Scientist: The target is a glutaredoxin domain-containing protein from Virgibacillus sp. SK37.

Target sequence: MLIYISEDNKDCKKLMKQMDEWKVPYEVRNVTENSKYKNELQEKGVYGTPATYIGKEPNAILGFQKEKIRSSLGLADTNLNHSKTYSSQ

Starting nanobody, numbered sequentially along the chain: QVQLQESGGGLVQAGGSLRLSCAASERLSRSSTVGWFRQAPGREREFLAQIKLIGDLTYYAESVKDRTTISRDNAKNTVYLEMNNLNADDTGIYFCAAAIGRSSTLEEFYDYWGQGTQVTVSS

Co-folded model of the target and the binder:
């Protein structure tokens, strides 16, 4: 999971906080810190942040679309996500 | 190459508190995550807490969230872990780690690791 974010963007913070709560690992590309990442988005025709890429899907999920992200990650059913969680003992 | 150095370990009385420091050798990217882990004798290393340098967003392991605080001082390139109400089960080696451009609770996603600092809780 790859997320392009900008600093001082409320939706970027909400998205990152939600991914942490779901325990989803992700990469972050900060367009405010590094203009290379802004250029990468523009080359893909993406104008805004957050922009989320999941798996091999070529199109980004734009903005904090919580339910669309949850569905794309396969978290719509907690039983599926829970059954993949390693239970340590 | 980032180097991390933990400090503030040692002997602590049960019911007491600790404050650990993790100093980075250079300023970390703002897209970085700094985490704290610990390893008790004979056990696997476990996640305790993390802080994302963007917005100082924190996340805590459920088992310790009620008595643990992670924070940072950007001017000193230092991340802190405070833990209260210690007991013998808190004895172990405490590690700080940094994930550059990533966030996870899983240790395999952290790129740089400190040497660890021993914390021993006496009863």
């Amino acid at each position: 999971m790859l997320i392009y974010i900008s600093e001082d963007n409320k939706d970027c913070k909400k998205l990152m906080k939600q991914m942490d709560e779901w325990k989803v690992p992700y990469e972050v590309r900060n367009v405010t810190e590094n203009s290379k990442y802004k250029n990468e988005l523009q080359e893909k025709g993406v104008y805004g942040t957050p922009a989320t890429y999941i798996g091999k899907e070529p199109n980004a999920i734009l903005g904090f679309q919580k339910e669309k992200i949850r569905s794309s990650l396969g978290l719509a059913d907690t039983n599926l996500n829970h059954s993949k969680t390693y239970s340590s003992q | 190459q980032v180097q991390l150095q933990e400090s503030g370990g040692g002997l602590v009385q049960a019911g007491g508190s600790l404050r650990l420091s993790c100093a980075a050798s250079e300023r970390l990217s703002r897209s970085s995550t700094v985490g704290w882990f610990r390893q008790a004798p004979g056990r696997e290393r476990e996640f305790l807490a993390q802080i994302k340098l963007i917005g100082d967003l924190t996340y805590y392991a459920e088992s310790v969230k009620d008595r643990t605080t992670i924070s940072r001082d950007n001017a000193k390139n230092t991340v802190y872990l405070e833990m209260n109400n210690l007991n013998a089960d808190d004895t172990g080696i405490y590690f700080c780690a940094a994930a550059i451009g990533r966030s996870s609770t899983l240790e395999e996603f952290y790129d740089y690791w400190g040497q660890g600092t021993q914390v021993t809780v006496s009863s």

All structures and changes in binding here are computed predictions, not measurements.

Scientist: Suppose I claim that the nanobody with Arg30Leu binds about as well as the starting design. True or false?

Colleague: False; it is predicted to bind worse. Arg30, in CDR1, lies against the target's Glu7 and Glu33 and forms a salt bridge with Glu7. Leucine keeps only the backbone hydrogen bond to Glu33. The binder's Ile54 gains contact with Glu7, but that apparently cannot replace a positive charge beside these acidic residues.

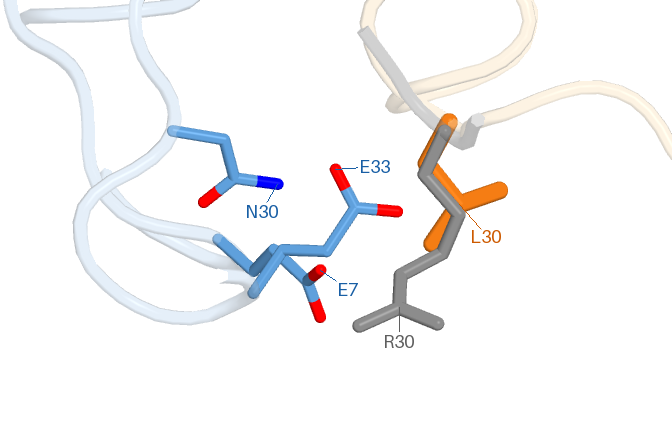
Arg30Leu near target Glu7 and Glu33, with the old side chain gray, the new one orange and target residues blue. Here and below, any dashes link polar atoms that lie close in one sampled model; the discussion ignores those that don't recur across predictions.

Scientist: Up, down or flat: binding after Arg30Asn/Ser31Ala?

Colleague: Down, in the prediction. Asn30 hydrogen-bonds to the target's Glu7 and keeps the backbone bond to Glu33, but the salt bridge and packing are gone. Ala31 rests on target Val28 as serine does. The lost arginine is the likelier cause, though the substitutions are not separated.

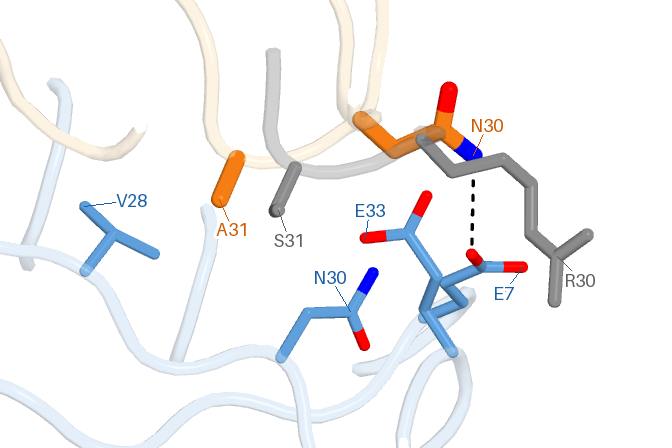
Arg30Asn/Ser31Ala with target Glu7, Val28, Asn30 and Glu33.

Scientist: Weaker or stronger: the binder with Ser103Gly?

Colleague: Neither; predicted binding is about the same. Ser103, in CDR3, hydrogen-bonds to the target's Asp20, sits against Tyr26 and pairs with the Tyr26 backbone. Glycine retains only the backbone pairing, while the binder's Thr105 comes into contact with Asp20. The hydroxyl looks dispensable, and the starting design remains the current lead.

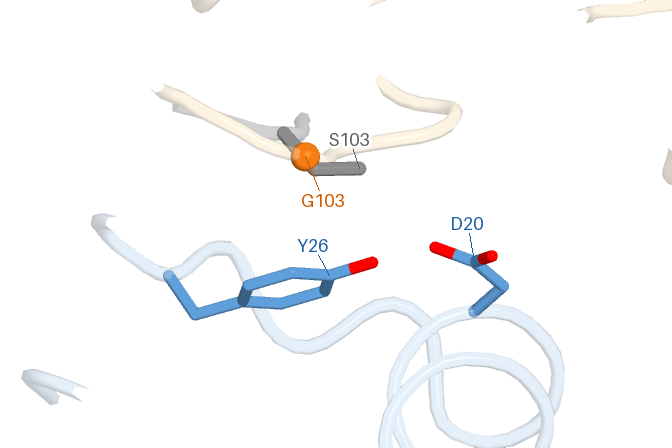
Ser103Gly beside target Asp20 and Tyr26.

Scientist: Would Ile54Ser/Ser103Asn bind more weakly than the current lead, or more strongly?

Colleague: Much more weakly, by the prediction, and no reliable bound arrangement emerges, so the new contacts are unknown. In the current lead, Ile54 of CDR2 meets the target's Ile5. Serine would give up that hydrophobic contact, and asparagine might crowd the space by target Asp20 and Tyr26. Either or both could be responsible.

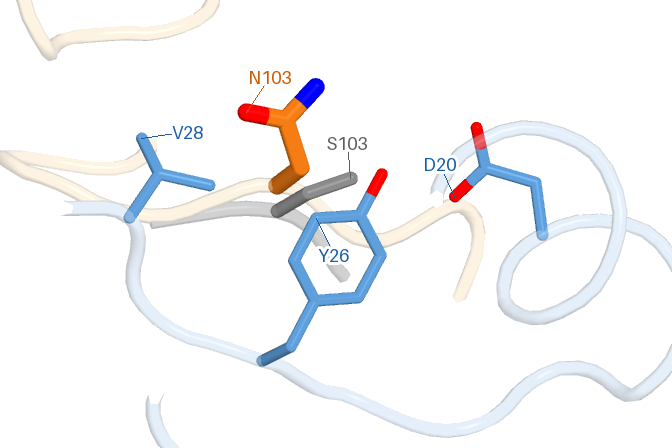
The Ser103Asn substitution with target Asp20, Tyr26 and Val28.

Scientist: True or false: Ile54Phe/Phe109Trp and the current lead bind about equally?

Colleague: True, as modelled. Phe54 extends beyond the target's Ile5 to Ser6, Glu7, Cys12, Lys13 and Met16. In CDR3, Trp109 keeps the contact with target Pro25 and adds Tyr26. However, the binder's Arg30 no longer packs against Glu33, nor its Leu57 against Met16. The larger rings may gain surface at their neighbours' expense, and the pair is not kept.

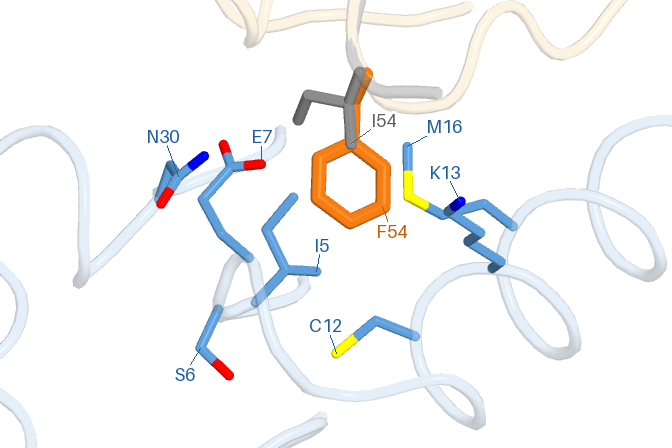
Ile54Phe among target Ile5, Ser6, Glu7, Cys12, Lys13 and Met16.

Scientist: Does binding go up, down or stay flat after Gly101Asp?

Colleague: Predicted binding goes up, making this design the current lead. The contacts don't explain it: either residue at this CDR3 position makes the same backbone-to-backbone hydrogen bond with the target's Val28. One possibility is that replacing flexible glycine steadies the loop in the shape that pairs with this strand.

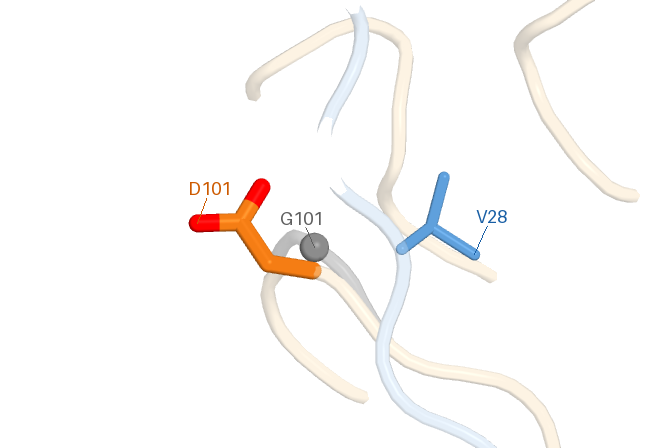
Gly101Asp next to target Val28.

Scientist: Is the binder weaker or stronger with Leu106Arg added?

Colleague: Neither, according to the prediction. Leu106, in CDR3, has no consistent contact with the target, and arginine only grazes its Pro25 and Tyr86. The position seems too peripheral for the new charge to matter, so leucine stays.

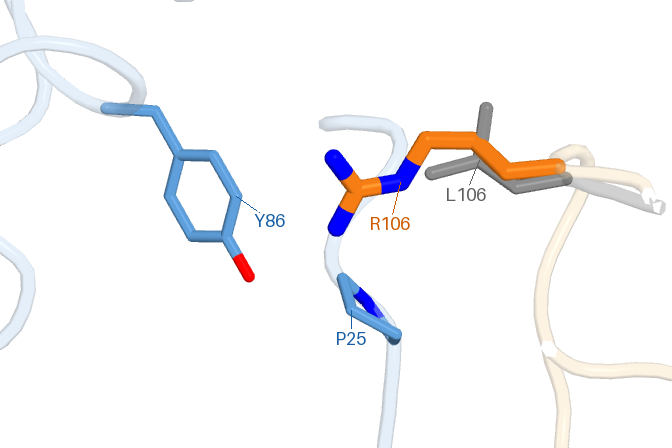
Leu106Arg near target Pro25 and Tyr86.

Scientist: Would Asp101Asn weaken binding or strengthen it?

Colleague: Probably neither; the two are predicted to be roughly equal. Asparagine is similar in shape but neutral, and it preserves the backbone bond to the target's Val28. That suggests the benefit of Asp101 does not depend on its charge. The current lead keeps aspartate.

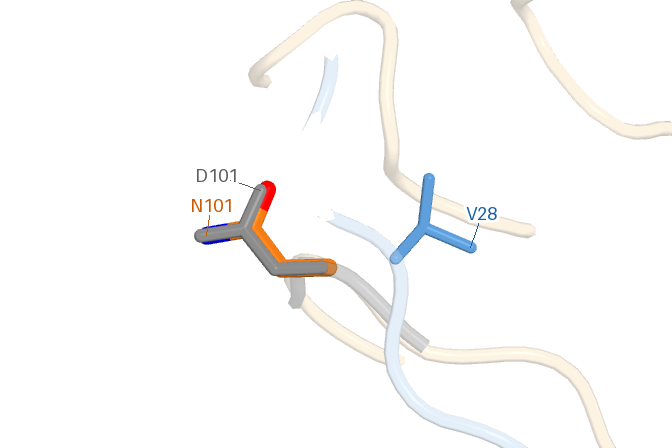
Asp101Asn next to target Val28.

Scientist: I claim Ser31Gly/Asp101Thr binds about as well as the current lead. True or false?

Colleague: False; its predicted binding is worse. Ser31 packs against the target's Val28, whereas glycine only brushes Val28 and Glu33. Thr101 keeps the backbone bond to Val28, and the binder's Ser29 picks up a hydrogen bond to Glu33. Lost packing at 31 is a plausible cause, but the branched threonine could also suit CDR3 poorly.

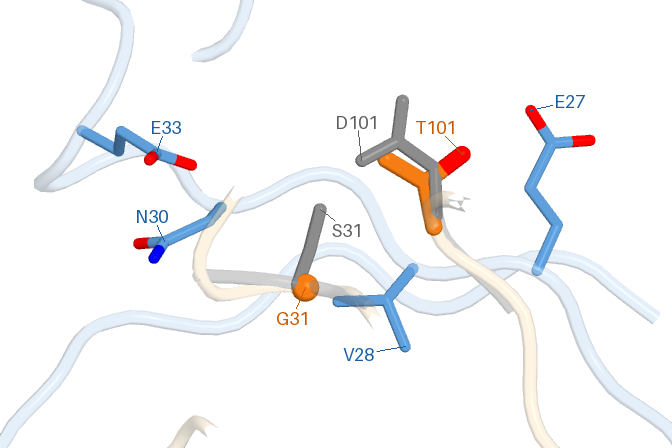
Ser31Gly/Asp101Thr with target Glu27, Val28, Asn30 and Glu33.

Scientist: Up, down or flat after Ser29Gly?

Colleague: Down, as computed. Serine and glycine alike make only marginal contact with the target's Glu33, so the contacts offer little explanation. Ser29 does hydrogen-bond to Glu33 in some designs, including the starting one. Glycine removes that option and may also loosen CDR1.

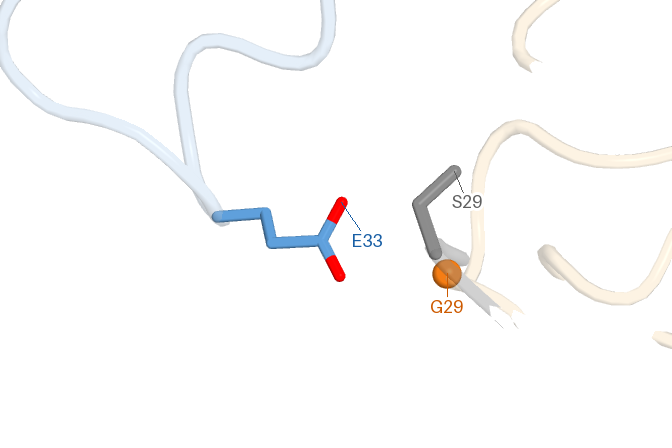
Ser29Gly near target Glu33.

Scientist: Weaker or stronger with Lys52Asn/Tyr59His?

Colleague: Weaker, in the model. Both positions are in CDR2. Lys52 lies along the target's Met16, forms a salt bridge with Asp20 and hydrogen-bonds to Tyr26, while the shorter, neutral asparagine holds no lasting contact. Tyr59 covers target Asp20 and Glu21. Histidine stays on Asp20 and bonds to its backbone, but loses Glu21. I suspect the missing lysine matters most, though neither substitution appears alone.

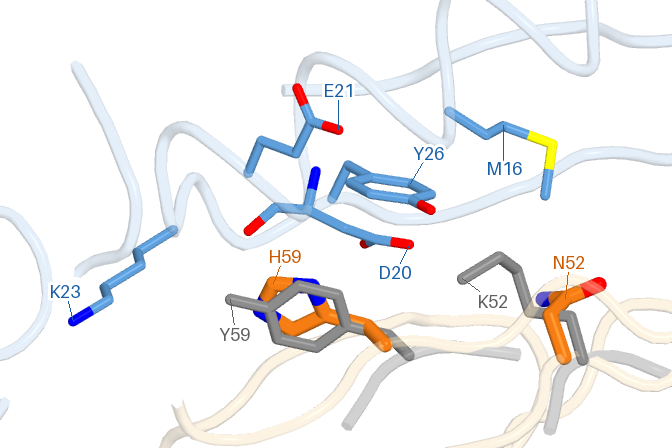
Lys52Asn/Tyr59His with target Met16, Asp20, Glu21 and Tyr26.

Scientist: Would Gly55Phe/Thr105Val bind more weakly or more strongly than the current lead?

Colleague: More strongly, the prediction says, and both substitutions carry forward. Gly55, in CDR2, hardly reaches the target's Lys13, whereas phenylalanine lies across Cys12, Lys13 and Met16 on the target helix. Val105, like threonine, just skims target Lys23. The binder's Tyr59 trades Glu21 for Lys23, and hydrogen bonds from its Gln50 to Asp20 and its Lys52 to Tyr26 disappear. Covering nonpolar surface with the ring probably outweighs those losses, although valine may contribute.

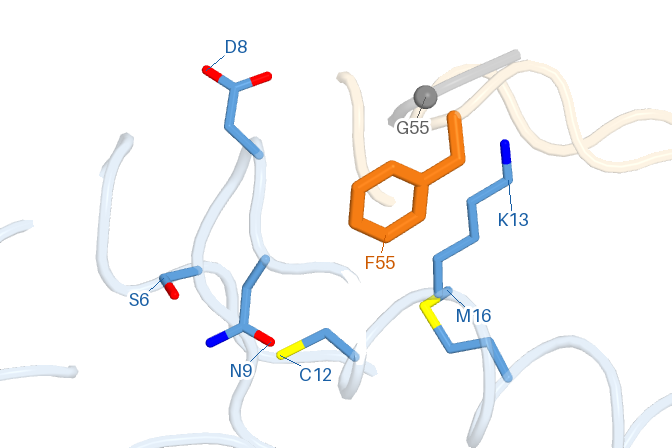
Gly55Phe against target Cys12, Lys13 and Met16.

Scientist: True or false: adding Ser31Thr leaves binding about the same?

Colleague: False; it is predicted to bind better and becomes the current lead. Threonine rests on the target's Val28 as serine does, and its extra methyl group may fit that hydrophobic side chain more snugly. Elsewhere, the binder's Tyr59 regains Glu21 and its Val105 settles against Lys23, so the gain may not be entirely local.

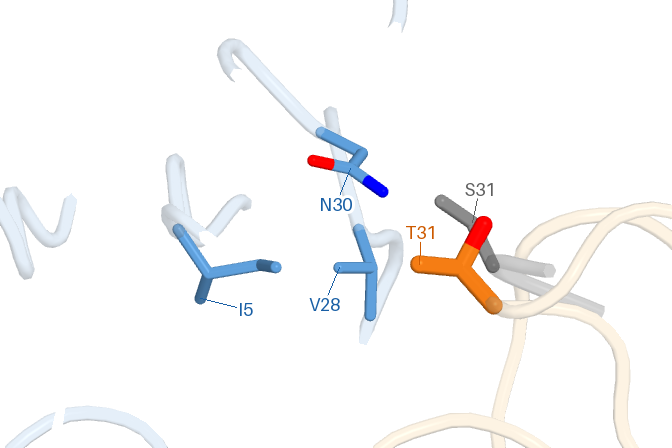
Ser31Thr with target Ile5, Val28 and Asn30.

Scientist: And binding after Asp101Glu: up, down or flat?

Colleague: Flat, by the prediction. Glutamate keeps the backbone bond to the target's Val28 and reaches far enough to hydrogen-bond to its Tyr37. An exposed hydrogen bond competes with water, which may be why it adds nothing clear. Asp101 stays.

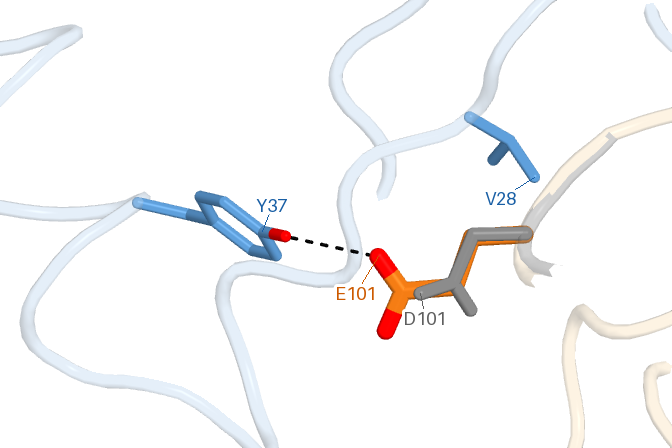
Asp101Glu with target Val28 and Tyr37.

Scientist: Is the binder with Leu57Gln/Tyr59Trp weaker or stronger?

Colleague: Far weaker, as predicted. Leu57, in CDR2, nestles against the target's Lys13, Met16 and Lys17. Glutamine exchanges all that for a hydrogen bond to the Lys13 backbone. Trp59 keeps Asp20 and Glu21 and swaps Lys23 for Lys17. The binder's Phe55 shifts from Cys12 toward Glu7, and its Gln50 bonds to Asp20 again. The new polar contacts seem a poor substitute for hydrophobic packing on the helix, though tryptophan's bulk may share the blame.

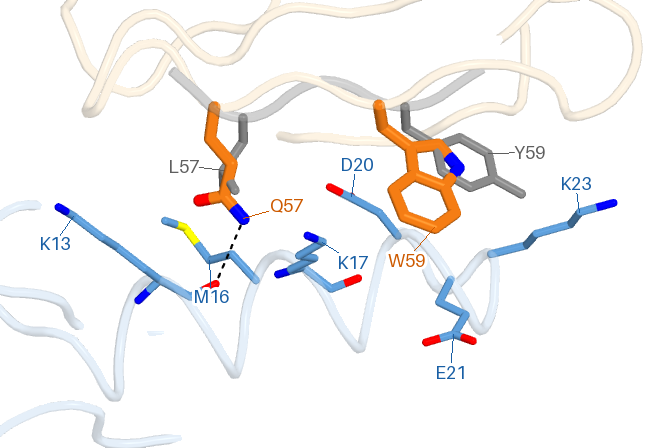
Leu57Gln/Tyr59Trp along target Lys13, Met16, Lys17, Asp20, Glu21 and Lys23.

Scientist: Would Phe55Arg/Leu57Phe bind more weakly than the current lead, or more strongly?

Colleague: Much more weakly, in the prediction. Arg55 forms a salt bridge with the target's Asp8 but abandons Cys12, Lys13 and Met16. Phe57 still touches Lys13 and Met16 but loses Lys17, and the binder's Tyr59 comes away from Lys23. The paired substitutions leave the cause uncertain, but a salt bridge apparently does not make up for the lost packing.

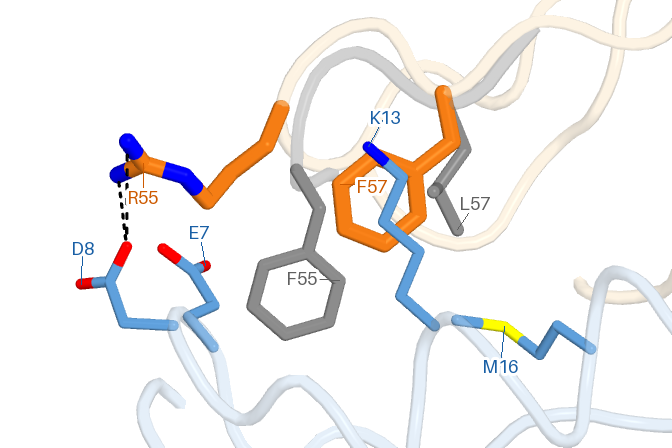
Phe55Arg/Leu57Phe with target Glu7, Asp8, Lys13 and Met16, the old binder overlaid on the new pose.

Scientist: Which design is best overall?

Colleague: The one carrying Ser31Thr/Gly55Phe/Gly101Asp/Thr105Val. It is predicted to bind far better than the starting design, and its interface is modelled with confidence.

Its sequence is: QVQLQESGGGLVQAGGSLRLSCAASERLSRTSTVGWFRQAPGREREFLAQIKLIFDLTYYAESVKDRTTISRDNAKNTVYLEMNNLNADDTGIYFCAAAIDRSSVLEEFYDYWGQGTQVTVSS

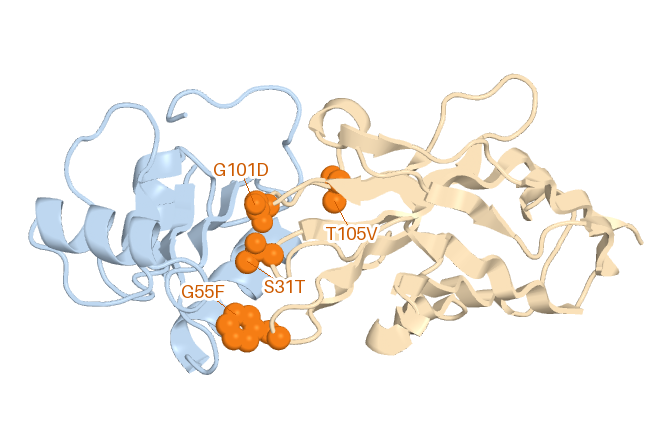
The whole final complex, with the target pale blue, the binder pale orange and side chains that differ from the start shown as orange spheres.

Scientist: So what does this target want from a binder?

Colleague: The predictions favor hydrophobic cover from CDR2, with Phe55 and Leu57 on the target helix around Lys13 and Met16, and Ile54 on the target's Ile5. They favor long, positive side chains facing its acidic residues: Arg30 forms salt bridges with Glu7 and Glu33 in the best design, and Lys52 with Asp20. Tyr59 covers the helix end at Asp20 and Glu21. In CDR1, threonine at 31 suits the target's Val28.

CDR3 pairs through its backbone at 101 and 103 with the target's Val28 and Tyr26, while Ser104 and Phe109 rest on its Pro25. Aspartate at 101 is favored over glycine, with asparagine and glutamate about as good, and either serine or glycine serves at 103.

The predictions argue against removing the charge at 30 or 52, putting glycine at 29 or 31, and placing polar or charged residues at 54, 55 or 57. Apart from positions 29 and 30, those warnings rest on paired substitutions and are less certain. Extra contacts alone are no guarantee of better predicted binding, especially when they displace existing packing.